Substitutions in a nanobody directed at a Rotaria F-box protein

The target was an F-box domain-containing protein from Rotaria sp. Silwood2.

Target sequence: MNSLESLHISDTPSDILIPVLIKLAGLPRLFSLSICTFKTFKHLHEIYQLILALPNLKSSKISGYSNKSLIQLPMATNEQRSTIEYFSTDHHLTLKQLVAFLSYTPQLRRLYHAHTDLDTNFCGKF

Starting nanobody (both chains numbered sequentially): QVQLQESGGGLVQAGGSLRLSCTVSGRILGDFGLGWFRQAAGKGREFVAAMNKSGTETYHTDSVKGRFTISKDSAKNTMYLQMNSLKPEDTAVYYCAHVAILGGRITVDSVANWGQGTQVTVSS

All structures were predicted, and every statement about binding was computed from their interfaces rather than measured.

1. The first mutant changed S to R at position 110, in CDR3, where serine grazed target I22. It ranked worse than the starting design, which remained the template. No reliable pose emerged; arginine may have been too bulky beside this hydrophobic residue.

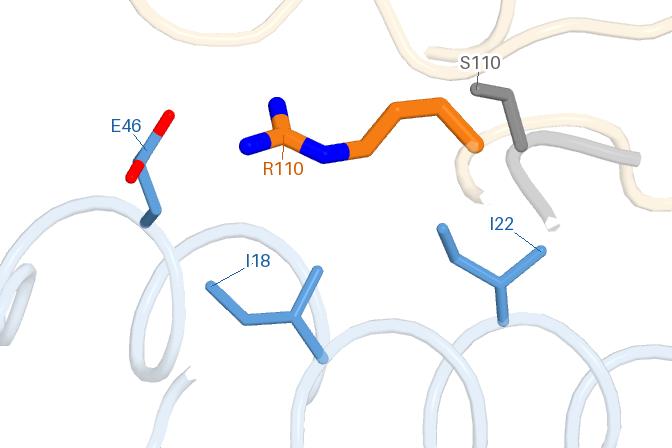
S to R at position 110, with the old side chain gray, the new one orange, and target I18, I22 and E46 blue. In every panel, a dashed line is a polar contact in that particular model; a bond that most other predictions lack is treated as absent in the text.

2. V to R at position 111 altered a CDR3 residue that made a backbone hydrogen bond to target K23. The calculation disfavored it, and the nanobody could not be placed with confidence. Although the bond used the backbone, valine's branched side chain may have helped position it.

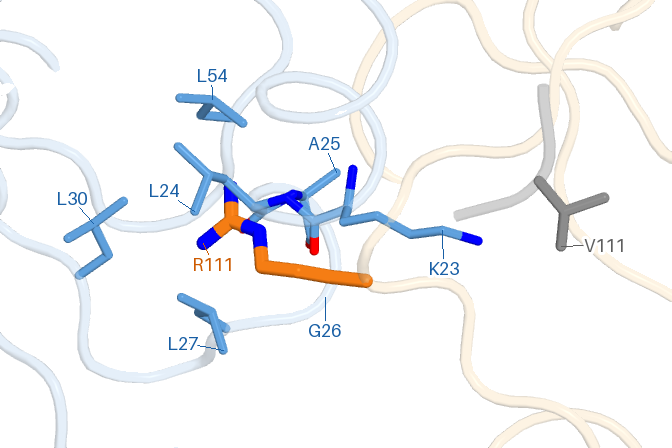
V to R at position 111, overlaid on the template's pose near target K23, A25 and G26.

3. D to V at position 109 was paired with A to G at position 112, both in CDR3. D109 had brushed target P19 and I22, while A112 rested against I22. The mutant was predicted to bind more weakly. Its pose was uncertain, and the loss of a charge could not be separated from that of a packing methyl group.

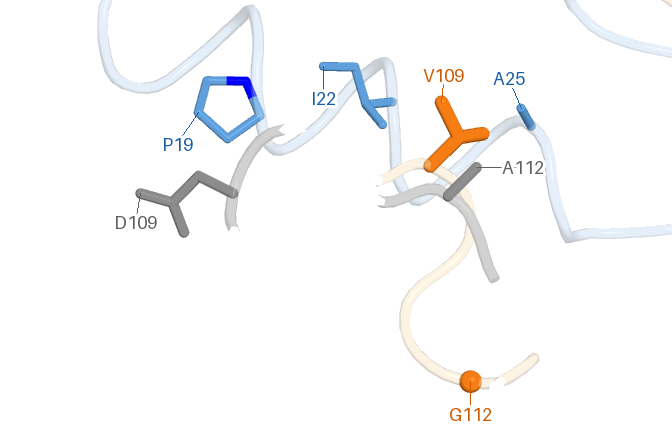
D to V at position 109 and A to G at position 112, overlaid on the template's pose near target P19, I22 and A25.

4. V to L at position 111 again replaced the residue hydrogen-bonded to target K23. This mutant ranked worse and gave no dependable pose. Since both leucine and arginine fell short, valine's compact shape probably mattered more than hydrophobicity alone.

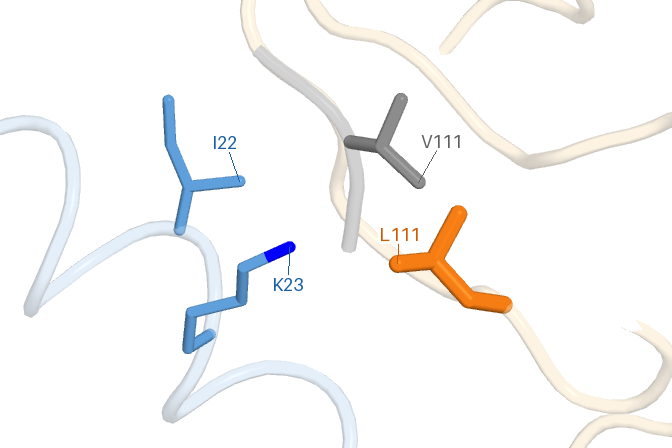
V to L at position 111, overlaid on the template's pose near target I22 and K23.

5. In CDR1, R to K at position 27 replaced an arginine hydrogen-bonded to target N56. The ranking was essentially unchanged, and the template was kept. Lysine made no persistent contact, suggesting that the bond contributed little.

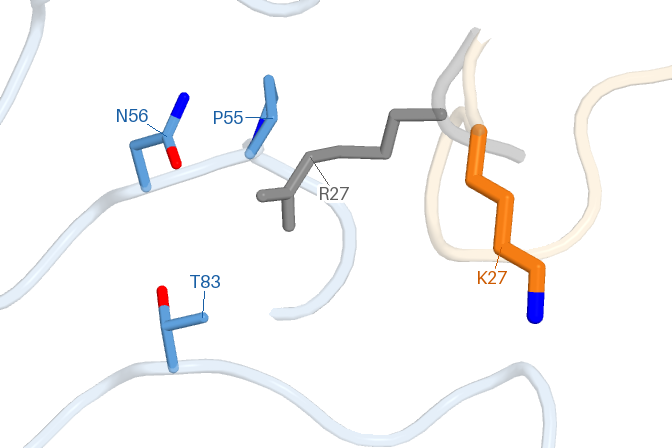
R to K at position 27, with target P55, N56 and T83.

6. A to S at position 112 added a hydroxyl to the side chain lying against target I22. The mutant was predicted to bind more tightly and became the template. S112 touched both target I22 and A25. Elsewhere, binder V108 gained a backbone hydrogen bond to target K23, binder L29 and N113 met target A53 and G26 respectively, and binder R27 lost its bond to target N56. A small polar residue may have seated CDR3 more favorably.

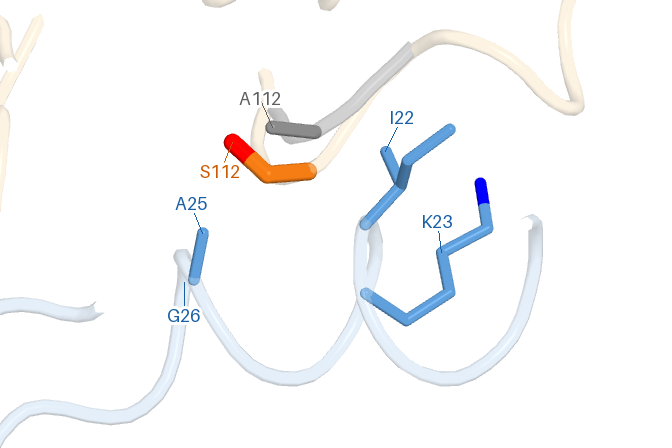
A to S at position 112, with target I22, K23, A25 and G26.

7. I to G at position 28 removed a CDR1 side chain in only marginal contact with target E79. The mutant ranked far worse and had no reliable pose. So slight a contact did not explain the loss; isoleucine may instead have supported a loop shape that flexible glycine could not hold.

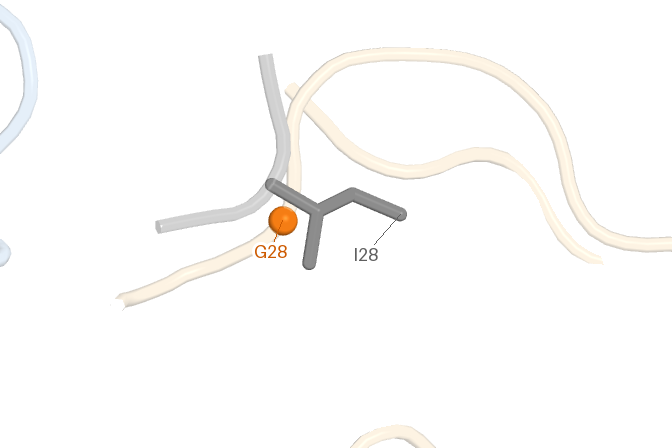
I to G at position 28, with no target residue near enough to be drawn.

8. I to A at position 28 was combined with F to M at position 32, also in CDR1. I28 had grazed target E79, whereas F32 nestled among target I22, A25, L50 and A53. The calculation strongly disfavored the pair and left the pose unresolved. Lost loop support, lost aromatic packing or both could have been responsible.

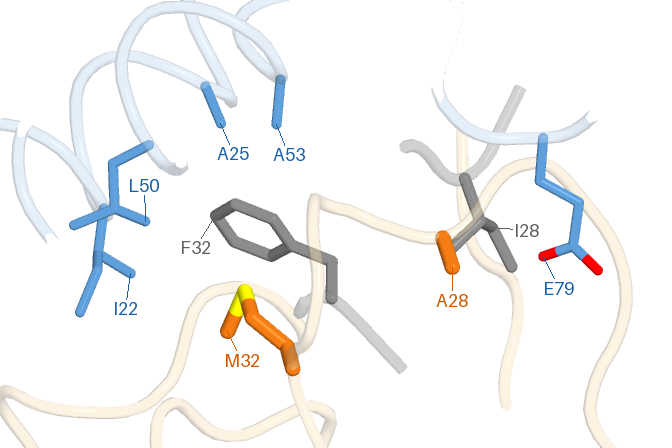
I to A at position 28 and F to M at position 32, with target I22, A25, L50, A53 and E79.

9. D to I at position 31 replaced a CDR1 aspartate that scarcely reached target Q49. The mutant ranked better and was adopted as the template. I31 packed against target Q49 and L50, while binder L102 gained contact with target E46 and binder N113 left target G26. A nonpolar side chain probably suited this partly hydrophobic helix surface better than a carboxylate, which is costly to bury.

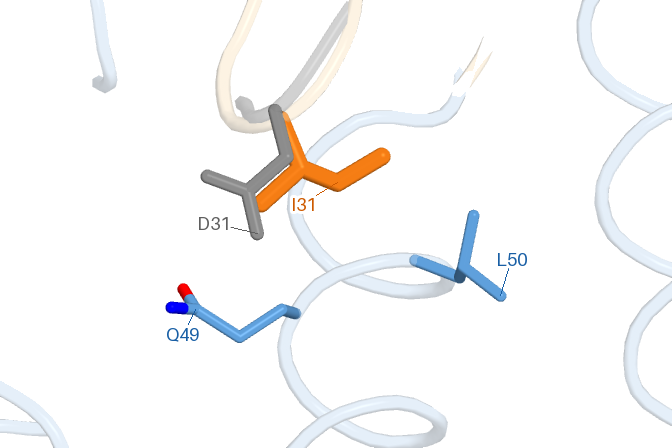
D to I at position 31, with target Q49 and L50.

10. F to N at position 32 exchanged the ring contacting target I22, A25, L50 and A53 for a small amide. Weaker binding was predicted. N32 only skimmed target A53. Binder L102 reached target L50, but binder I31 and S112 lost target L50 and I22 respectively, and the salt bridge from binder K53 to target E79 disappeared. The ring thus appeared to steady the surrounding interface.

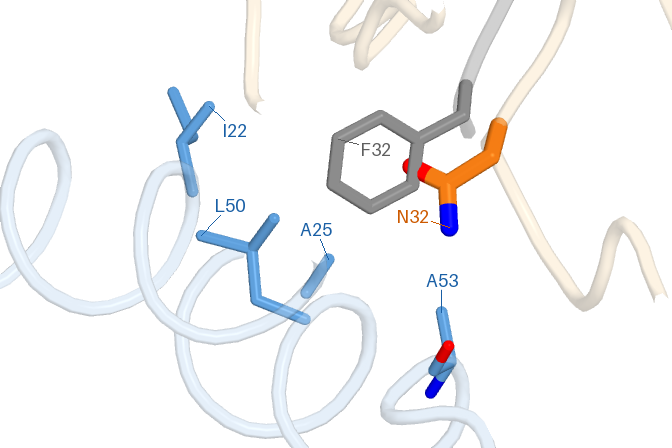
F to N at position 32, with target I22, A25, L50 and A53.

11. I to L at position 31 swapped the residue against target Q49 and L50 for its isomer. The mutant ranked about level with the template, and I31 was retained. Leucine kept only the Q49 contact, so the position seemed to tolerate some variation in aliphatic shape.

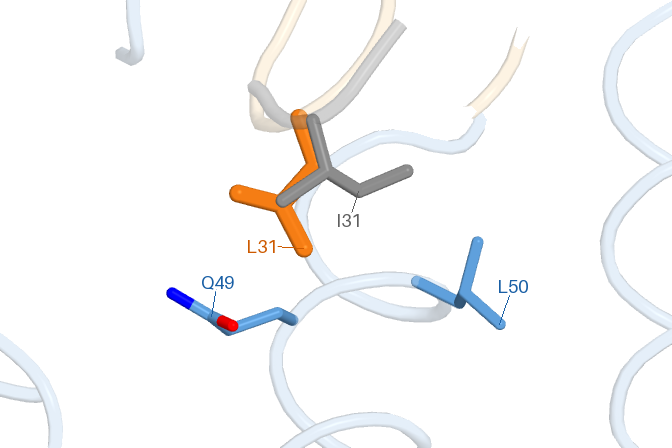
I to L at position 31, with target Q49 and L50.

12. G to I at position 30, in CDR1, accompanied L to P at position 102, in CDR3. G30 had lightly touched target A53, E79 and Q80, and L102 lay against target E46. The pair was predicted to bind much more weakly. I30 met target Q80, but P102 held no stable contact and binder F32 lost target A53. Crowding in CDR1 and proline's constraint on CDR3 were both plausible causes.

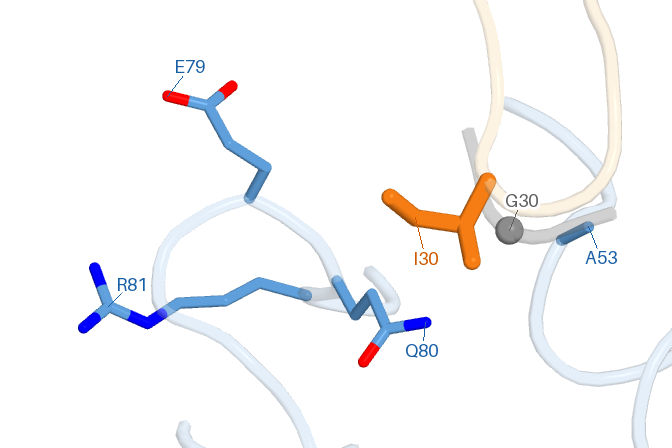
G to I at position 30, with target A53, E79, Q80 and R81.

13. I to N at position 31 came with S to A at position 112. I31 had contacted target Q49 and L50, and S112 target I22 and A25. The mutant ranked worse. A112 kept both contacts, but N31 merely brushed target Q49, and binder L102 lost target E46. Each substitution removed a previously favored residue, so both may have contributed.

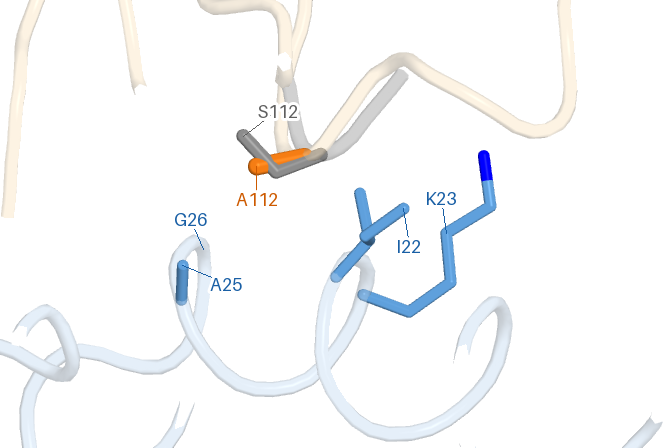
S to A at position 112, with target I22, K23, A25 and G26.

14. S to D at position 112 introduced a charge where serine touched target I22 and A25. It was disfavored by the calculation. D112 retained only I22, binder L29 shifted from target A53 to A25, and binder Q1 and F32 lost target P28 and A53 respectively. A larger, charged group probably fitted poorly against this nonpolar surface.

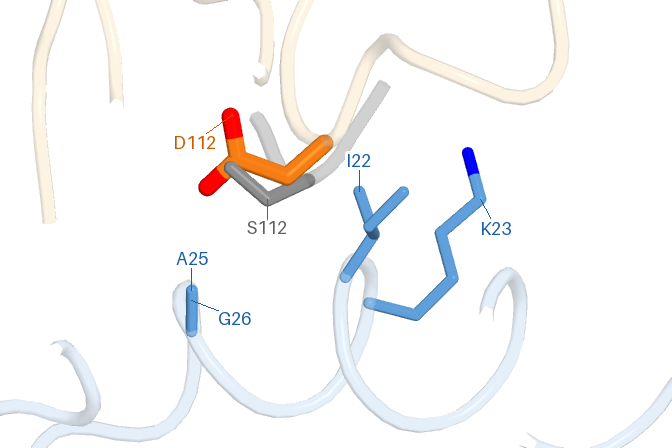
S to D at position 112, with target I22, K23, A25 and G26.

15. F to L at position 32 put an aliphatic side chain in place of the ring among target I22, A25, L50 and A53. Predicted binding was far weaker, with no trustworthy pose. Hydrophobicity alone seemed insufficient without the broad, flat ring, although the contacts did not explain why leucine cost more than asparagine.

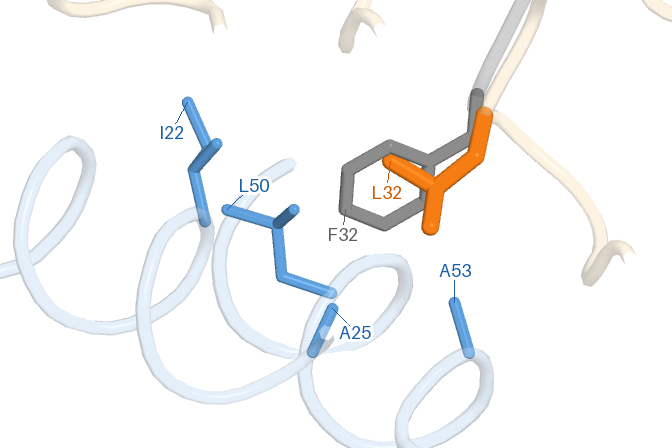
F to L at position 32, with target I22, A25, L50 and A53.

16. D to E at position 109 lengthened an acidic residue at the fringe of target P19, I22 and K23. The calculation showed no clear preference, and the template stood. E109 still grazed target P19 and I22, consistent with a peripheral site that had room for the extra length.

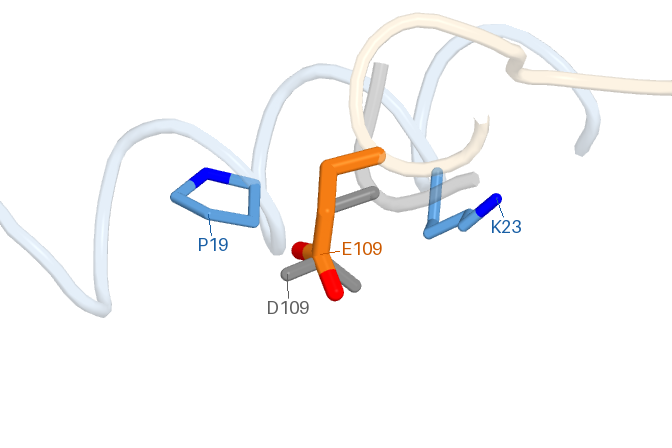
D to E at position 109, with target P19 and K23.

17. L to P at position 102, now alone, replaced the leucine against target E46. The mutant ranked worse. Proline hardly reached E46 and may also have distorted CDR3. The loss was smaller than in mutant 12, suggesting that I30 had added to the penalty there.

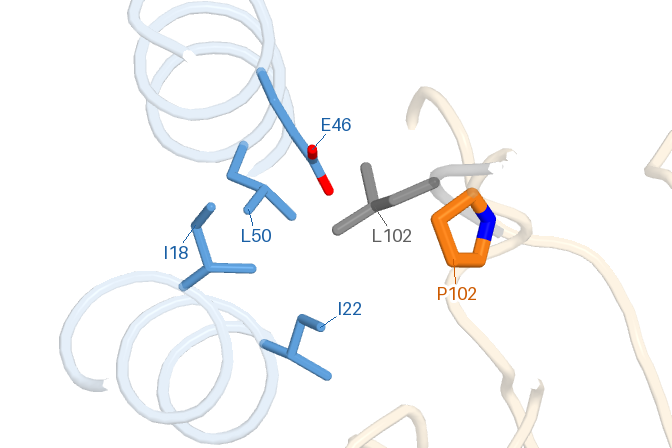
L to P at position 102, with target I18, I22, E46 and L50.

18. G to S at position 30 was joined by S to N at position 110. G30 had brushed target A53, E79 and Q80, and S110 target I22. The calculation favored this mutant, which became the template. S30 packed against target Q80, while N110 still only grazed target I22. Binder L29 moved from target A53 to A25, and binder F32 and L102 lost target A53 and E46 respectively. The Q80 contact may have helped, but neither substitution was tested alone.

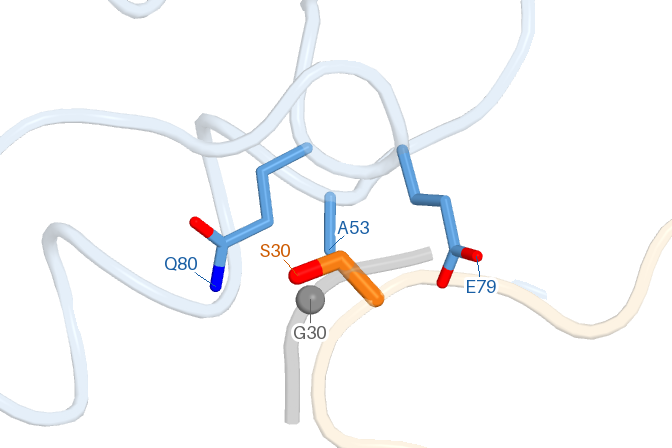
G to S at position 30, with target A53, E79 and Q80.

Mutant 18 was the best design overall, ranking far better than the starting nanobody, with a confidently predicted interface. It carried G to S at position 30, D to I at position 31, S to N at position 110 and A to S at position 112.

Final sequence: QVQLQESGGGLVQAGGSLRLSCTVSGRILSIFGLGWFRQAAGKGREFVAAMNKSGTETYHTDSVKGRFTISKDSAKNTMYLQMNSLKPEDTAVYYCAHVAILGGRITVDNVSNWGQGTQVTVSS

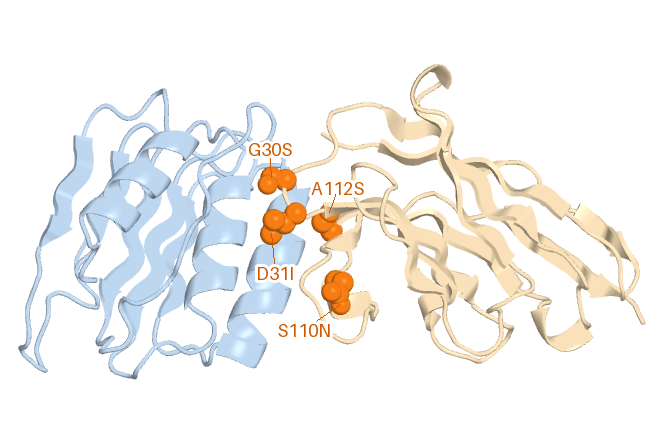
The final complex, with the target pale blue, the binder pale orange and side chains differing from the start as orange spheres.

Taken together, the predictions favored a binder that covered the target's helical patch of I22, A25 and L50 with aromatic F32, flanked by an aliphatic residue at position 31 and a small, uncharged one, preferably serine, at 112. Binder L29 and A100 extended this packing, and Q1 and D109 rested on target P28 and P19 respectively. Polar anchoring came from the backbones of binder V108 and V111, bonded to target K23, and from the salt bridge between binder K53 and target E79. In the binder, S30 and N110 were favored as a pair, and I28 and V111 were best retained, probably for loop shape. The calculations argued against replacing the ring at 32, shrinking 28, or introducing proline at 102 (especially with isoleucine at 30), arginine at 110, longer side chains at 111 or aspartate at 112.